Designing a minibinder for VapD

The target is the conserved region of virulence-associated protein D (VapD) from Coriobacteriia.

Target sequence: MIRPARSIRHHKAVNFDLRTNELRKAFGEPGRRKAYRQIGAFLSEHGFEHRQGSGYRSTSALTDLEAIVLASRLYETHEWLLDCTSTFDVTNIGEEYDMDAIVRRHARRLRQRSCI

Starting binder: SARLIKKINLSLNQYAEDIHDGRKYAKYGTLRDKKIVLDIMQVFLQKVLAQNKKDPSPDKKQIISEFKDLIKLLEKEIKIDKATNGGGDDDDN

Computed backbone of the complex, before any changes:
Amino acid sequence: MIRPARSIRHHKAVNFDLRTNELRKAFGEPGRRKAYRQIGAFLSEHGFEHRQGSGYRSTSALTDLEAIVLASRLYETHEWLLDCTSTFDVTNIGEEYDMDAIVRRHARRLRQRSCI
Amino acid sequence: SARLIKKINLSLNQYAEDIHDGRKYAKYGTLRDKKIVLDIMQVFLQKVLAQNKKDPSPDKKQIISEFKDLIKLLEKEIKIDKATNGGGDDDDN
């Protein structure tokens, strides 16, 4: 018996590491920068924004299949990835809270109330 | 793409969601995306077949049937798309 088939969407995080020696074979020097630029350009063109290092985050929530299809397109157009990736991870991003804003507001209210 | 999927252990509910989304690709997807989804569904089918062989259940058998039906639909739609565009489309490589 199949459960209700409702698409569940999450913002996706992409993190990847490339193999320096294999990149040198594919791109020459300085192959690493060119390779990361190509992946970054693809991800930015397809609704991801750069975060830190080689990390990317989708600007909208995606289904798992949408993310897998996008990764498949990346590998089809950049066949060198087959030899040059050590990791390529896609993970779901949970809810995020701006803890600094929340905590600061509370702390400021406490400080104000303790002043006469 | 098969390497990306290999590390995912999916629940039956996740497979059902993927089948639902896969039907949208069969109906509205480009030829390129239908081919990609077909490969993905074949990988998922093999994983569920292996799971059902170790621990048979009616729920797994139903998911297997749904995957098989979707795969047939995708193959049919790909054939139609190729026939419709057969003389006009370049090989993608």

All structures and binding effects here are computed predictions, not measurements.

Design 1 is Ile36Phe + Met41Asp. The binder's Ile36 rests against the target's Val69, Ser72 and Glu76, and its Met41 against Leu65. Would the pair be worth keeping?

Result: No, predicted binding declines sharply, and no reliable pose emerges. A bulky ring may crowd the target's helix, or a charge may be poorly tolerated beside its Leu65.

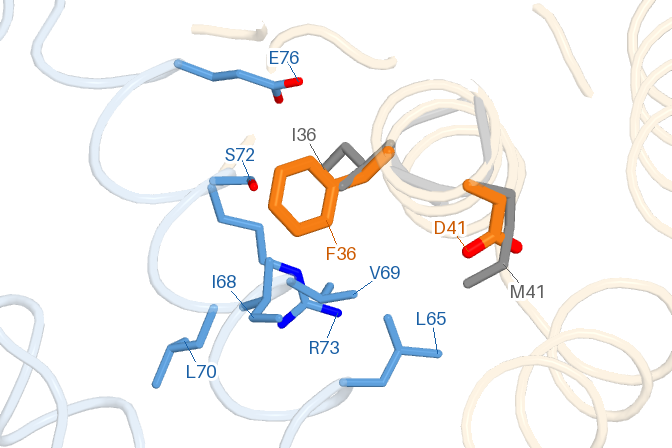
Ile36Phe + Met41Asp overlaid on the earlier pose near target Leu65, Val69, Ser72 and Glu76, with old side chains gray, new ones orange and target residues blue. Dashes in these pictures mark polar contacts in a single prediction; the text follows the consensus of the predictions, so the two can differ.

Design 2 is Glu17Leu + Ile63Phe. The original residues contact the target's Ile8 and Ile2, respectively. Would this variant lose grip?

Result: Yes, its predicted grip loosens. Its placement is uncertain, so contacts cannot show which substitution is responsible.

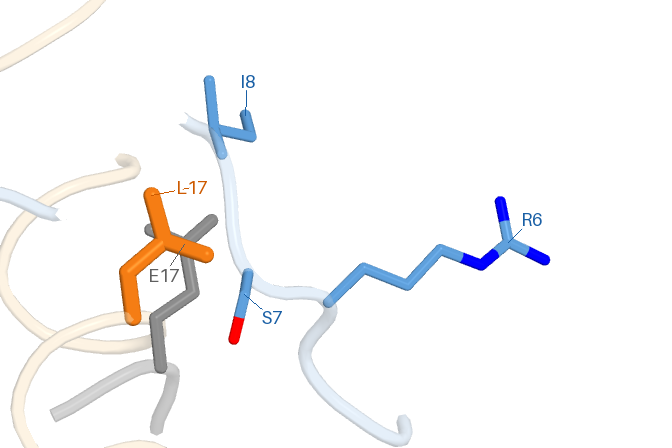
Glu17Leu near target Arg6, Ser7 and Ile8.

Design 3 is Tyr25Met + Asp33Asn. Tyr25 covers the target's Leu65 and Val69, while Asp33 forms a salt bridge with its Arg73. Is binding enhanced?

Result: No, predicted binding is diminished, with no dependable pose. Flexible methionine may cover the hydrophobic patch less well than a ring, though the bridging charge is removed too.

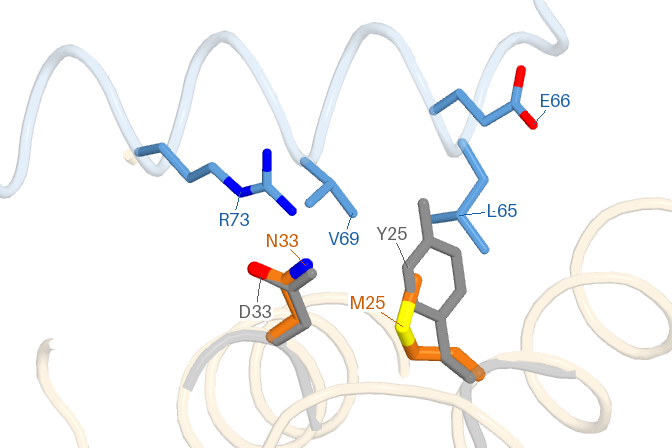
Tyr25Met + Asp33Asn overlaid on the earlier pose near target Leu65, Val69 and Arg73.

Design 4 is Ile5Met + Asp33Trp. Ile5 grazes the target's Ile68, and Asp33 pairs with its Arg73. Are these worth adopting?

Result: No, predicted binding falls steeply, and the pose is unresolved. Tryptophan may be too large for position 33, but its effect is not isolated.

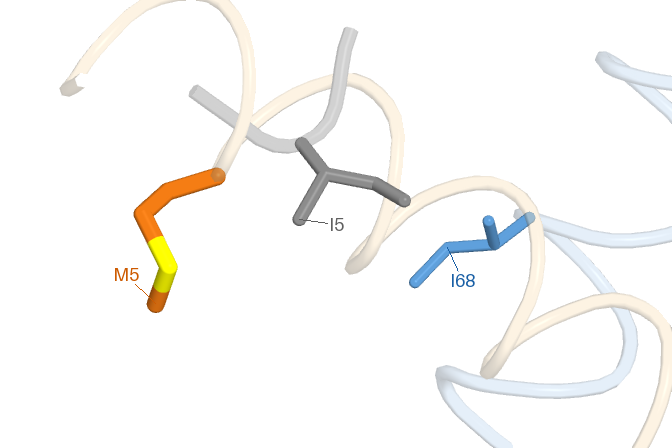
Ile5Met overlaid on the earlier pose near target Ile68.

Design 5 is Glu17Lys + Asp33Asn. Glu17 lies against the target's Ile8, and Asp33 bridges to its Arg73. Would the binder's hold weaken?

Result: No, it is predicted to tighten, making this the best design so far. Lys17 still contacts Ile8, while Asn33 only brushes the target's Val69 and Arg73. Binder Leu4, His20 and Ile40 gain contacts with target Tyr75, Pro4 and Val69, respectively, although binder Asp21 loses its hydrogen bond to Thr63 and Ile36 leaves Ser72. The salt bridge appears dispensable, which points toward Tyr25Met as the problem in design 3.

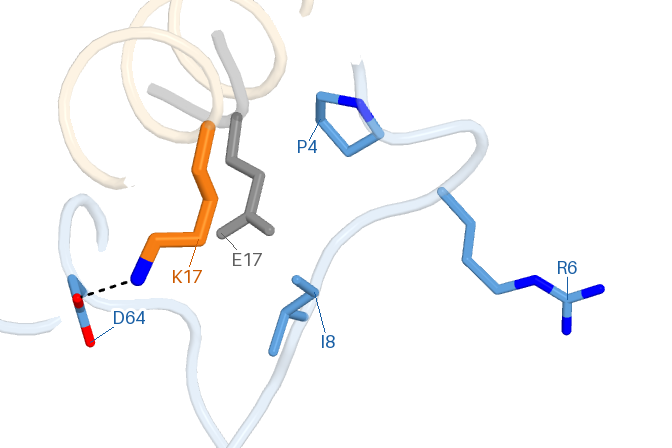
Glu17Lys near target Pro4, Arg6, Ile8 and Asp64.

Design 6, built on design 5, is Asn13Asp + Asp18His. Asn13 skims the target's Met1 and Ile2, and Asp18 its Asp64 and Leu65. Does binding improve?

Result: Yes, predicted binding is enhanced, and this becomes the best design so far. His18 settles against the target's Asp64, while Asp13 makes no lasting contact. Binder Leu4 and Ile8 lose some packing. Removing a negative charge beside Asp64 plausibly helps, though neither substitution is tested alone.

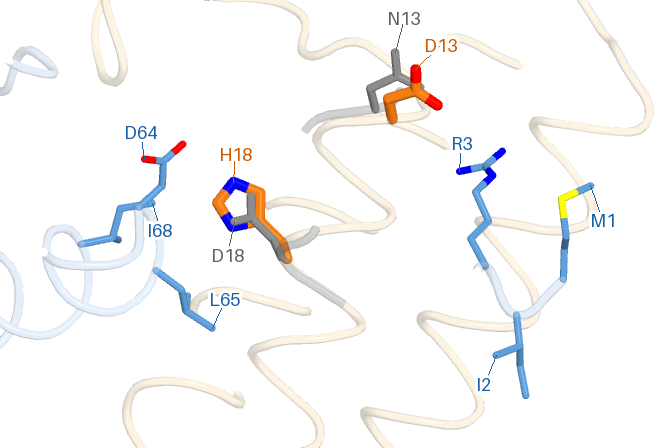
Asn13Asp + Asp18His near target Met1, Ile2, Asp64 and Leu65.

Design 7 is Ala2Leu + Leu4Tyr. Ala2 lightly touches the target's Thr91 and Asn92. Leu4 contacts its Asp64 and Val90, with a backbone hydrogen bond to the latter. Is this pair worth keeping?

Result: Not especially; predicted binding barely changes. Leu2 has no stable contact, and Tyr4 lies against the target's Asp64 and Ile68. This loop may simply trade one resting place for another.

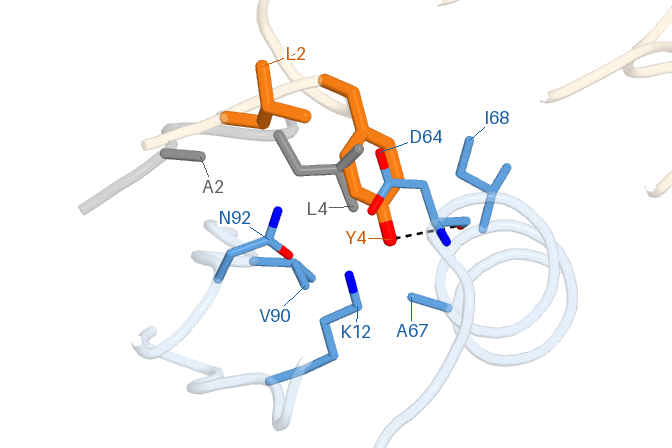
Ala2Leu + Leu4Tyr near target Asp64, Ile68, Val90 and Asn92.

Design 8 is Tyr25Lys + Ile63Asp. Tyr25 sits on the target's Leu65 and Val69, and Ile63 now just reaches its Arg3. Would the grip slip?

Result: Yes, the predicted grip loosens greatly, leaving no trustworthy pose. Both substitutions put a charge in place of a largely nonpolar side chain. As in design 3, losing the tyrosine ring is a plausible cause.

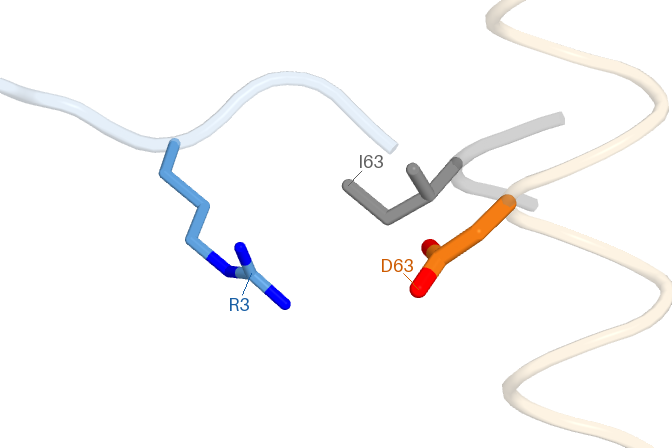
Ile63Asp overlaid on the earlier pose near target Arg3.

Design 9 is Asp21Pro + Gln62Arg. Asp21 hydrogen-bonds to the target's Ser7 and contacts its Thr63 and Leu65, while Gln62 has no regular partner. Is binding strengthened?

Result: No, predicted binding is greatly diminished, and the binder cannot be placed reliably. Proline removes the hydrogen-bonding side chain and probably disturbs the binder's first helix.

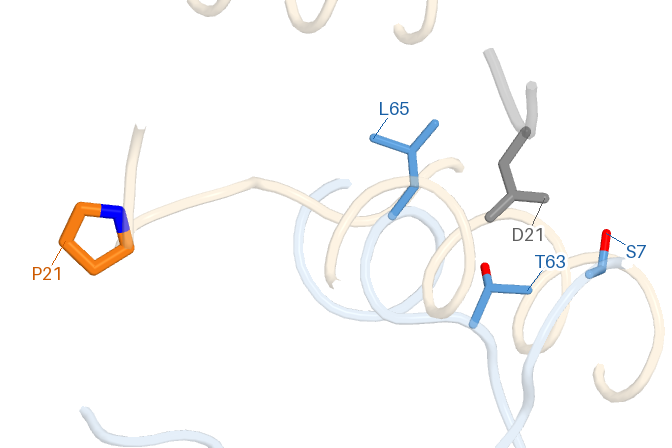
Asp21Pro overlaid on the earlier pose near target Ser7, Thr63 and Leu65.

Design 10 is Asp13Glu + Arg32Glu. Asp13 has no consistent target contact. Arg32 forms a salt bridge with the target's Glu76 but also presses against its positively charged Arg73. Would adopting these pay off?

Result: Not especially; predicted binding stays about level. Glu13 grazes the target's Met1 and Ile2, and Glu32 finds no partner. The lost attraction and the relieved repulsion may cancel.

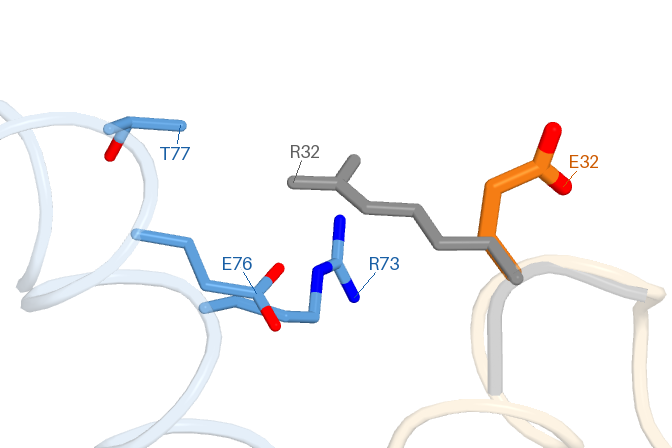
Arg32Glu near target Arg73, Glu76 and Thr77.

Design 11 is Lys24His + Arg32Asp. Lys24 hydrogen-bonds to the target's Ser7, and Arg32 lies by its Arg73 and Glu76. Would the binder lose grip?

Result: No, its predicted grip stays much the same. His24 drops the hydrogen bond, and Asp32 only brushes the target's Arg73. Neither original side chain seems essential.

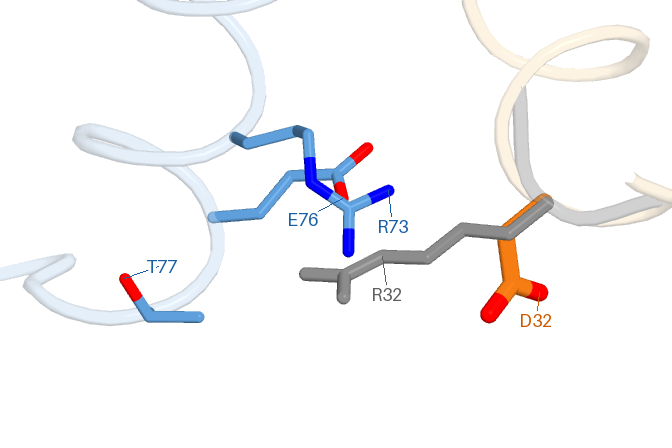
Arg32Asp near target Arg73, Glu76 and Thr77.

Design 12 is Ala16Glu + Glu66Gly. Ala16 just touches the target's Arg3, and Glu66 has no steady partner. Is binding enhanced?

Result: No, it is predicted to diminish. Neither new residue holds a contact, and binder Asp91 gains a salt bridge with target Arg73, so contacts do not explain the decline. Glycine may destabilize the binder's third helix.

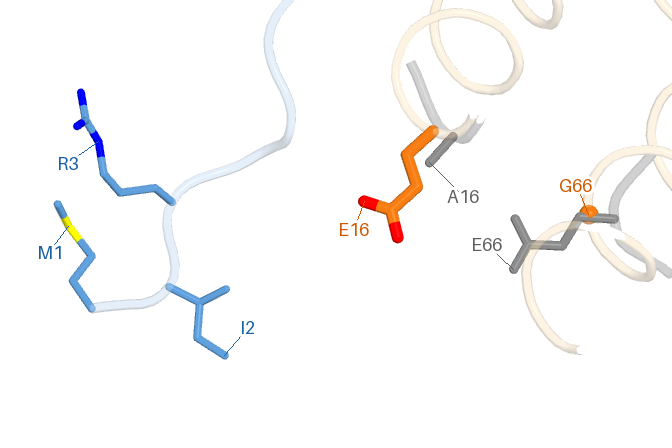
Ala16Glu + Glu66Gly near target Met1, Ile2 and Arg3.

Design 13 is Arg3Lys + Leu4Ile. The binder's Arg3 skims the target's Val90, while Leu4 contacts Asp64 and bonds to Val90's backbone. Are these worth keeping?

Result: Not especially; predicted binding hardly moves. Neither replacement keeps a steady contact, again suggesting that this loop contributes little.

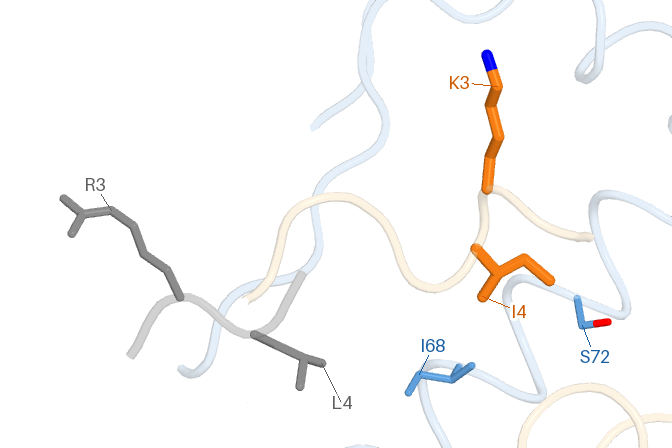
Arg3Lys + Leu4Ile near target Ile68 and Ser72, with the old binder overlaid on the new pose.

Design 14 is Ile8Leu + Lys17Gln. The binder's Ile8 has no stable contact, and its Lys17 leans on the target's Ile8. Would the hold loosen?

Result: No, it is predicted to tighten, and this replaces design 6 as the best design so far. Gln17 contacts the target's Pro4 and Ile8 and hydrogen-bonds to its Arg6 backbone. Binder Ala16 also reaches Pro4, while Leu8 stays uninvolved. A neutral amide probably suits this arginine-rich loop, though the substitutions are not separated.

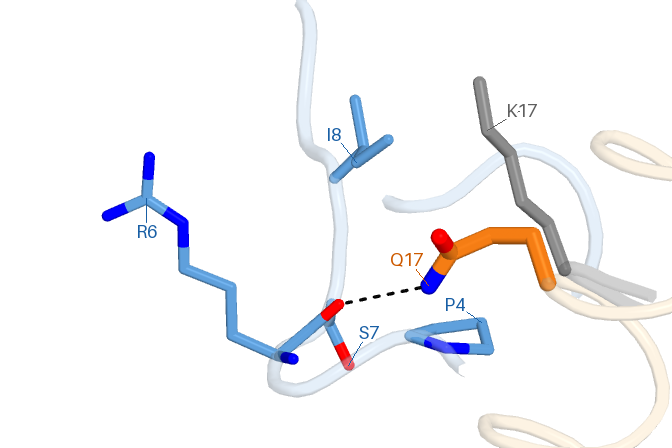
Lys17Gln near target Pro4, Arg6, Ser7 and Ile8.

Design 15 is Met41Arg + Glu66Ile. Met41 rests on the target's Leu65, and Glu66 now forms a salt bridge with its Arg3. Does binding benefit?

Result: No, predicted binding drops sharply, with no credible pose. As in design 1, a charge replaces methionine beside a hydrophobic residue. Losing the salt bridge may add to the cost.

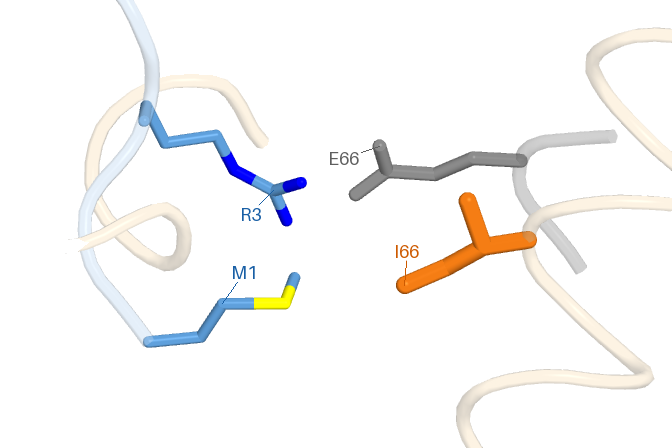
Glu66Ile overlaid on the earlier pose near target Met1 and Arg3.

Design 16 is Lys24Ser + Asn93Leu. Lys24 hydrogen-bonds to the target's Ser7, and Asn93 grazes its Arg73. Is this pair worth adopting?

Result: Not especially; predicted binding is nearly unchanged. Ser24 makes no lasting contact, and Leu93 only brushes the target's His46. The Lys24 bond again looks optional.

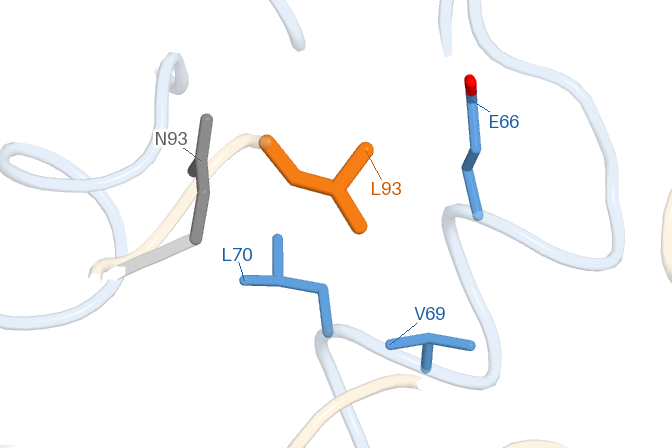
Asn93Leu near target Glu66, Val69 and Leu70, with the old binder overlaid on the new pose.

Design 17 is Asp13Phe + Phe44Ile. Asp13 has no regular partner, and Phe44 lightly touches the target's Ile68. Would this variant lose grip?

Result: No, its predicted grip stays about the same. Phe13 packs against the target's Ile2 and Pro4, while Ile44 makes no steady contact. The added packing may be offset because binder Ala16 leaves Pro4, Gln17 loses its hydrogen bond and Arg32 stops packing against Arg73.

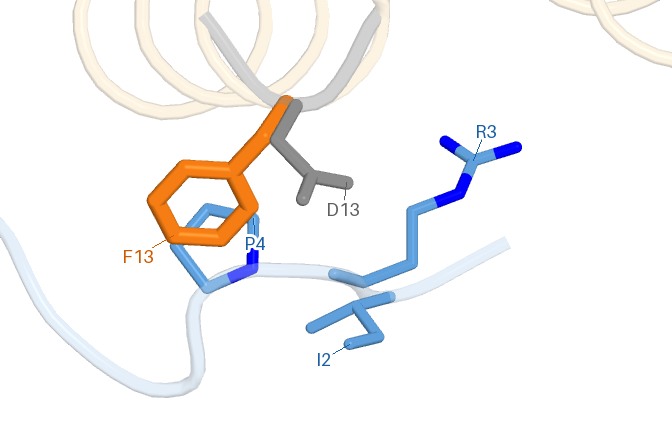
Asp13Phe near target Ile2, Arg3 and Pro4.

The overall best is design 14, which carries Ile8Leu + Asn13Asp + Glu17Gln + Asp18His + Asp33Asn. It is predicted to bind far better than the start, with a confidently modelled interface.

Final binder: SARLIKKLNLSLDQYAQHIHDGRKYAKYGTLRNKKIVLDIMQVFLQKVLAQNKKDPSPDKKQIISEFKDLIKLLEKEIKIDKATNGGGDDDDN

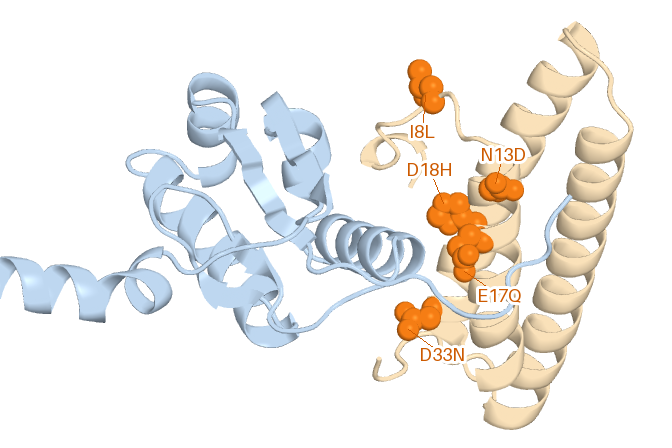
The final complex, with the target pale blue, the binder pale orange and side chains that differ from the start as orange spheres.

The predictions favor a binder that covers the target's helical Leu65, Ile68 and Val69 with hydrophobic side chains, here Tyr25, Ile36, Ile40 and Met41. Along the target's N-terminal loop, they favor binder Gln17 and Asp21 for hydrogen bonds, Ala16 and His20 against Pro4, and Glu66 opposite Arg3. They also favor histidine over an acid at binder position 18, beside the target's Asp64. Binder positions 2 to 4, 13, 24 and 32 appear tolerant, and position 33 needs no charge.

Because every substitution is tested in a pair, the warnings are inferences. The predictions disfavor charges at binder positions 25 and 41, large rings at 33 and 36, proline at 21, and replacing Ile63 or Glu66.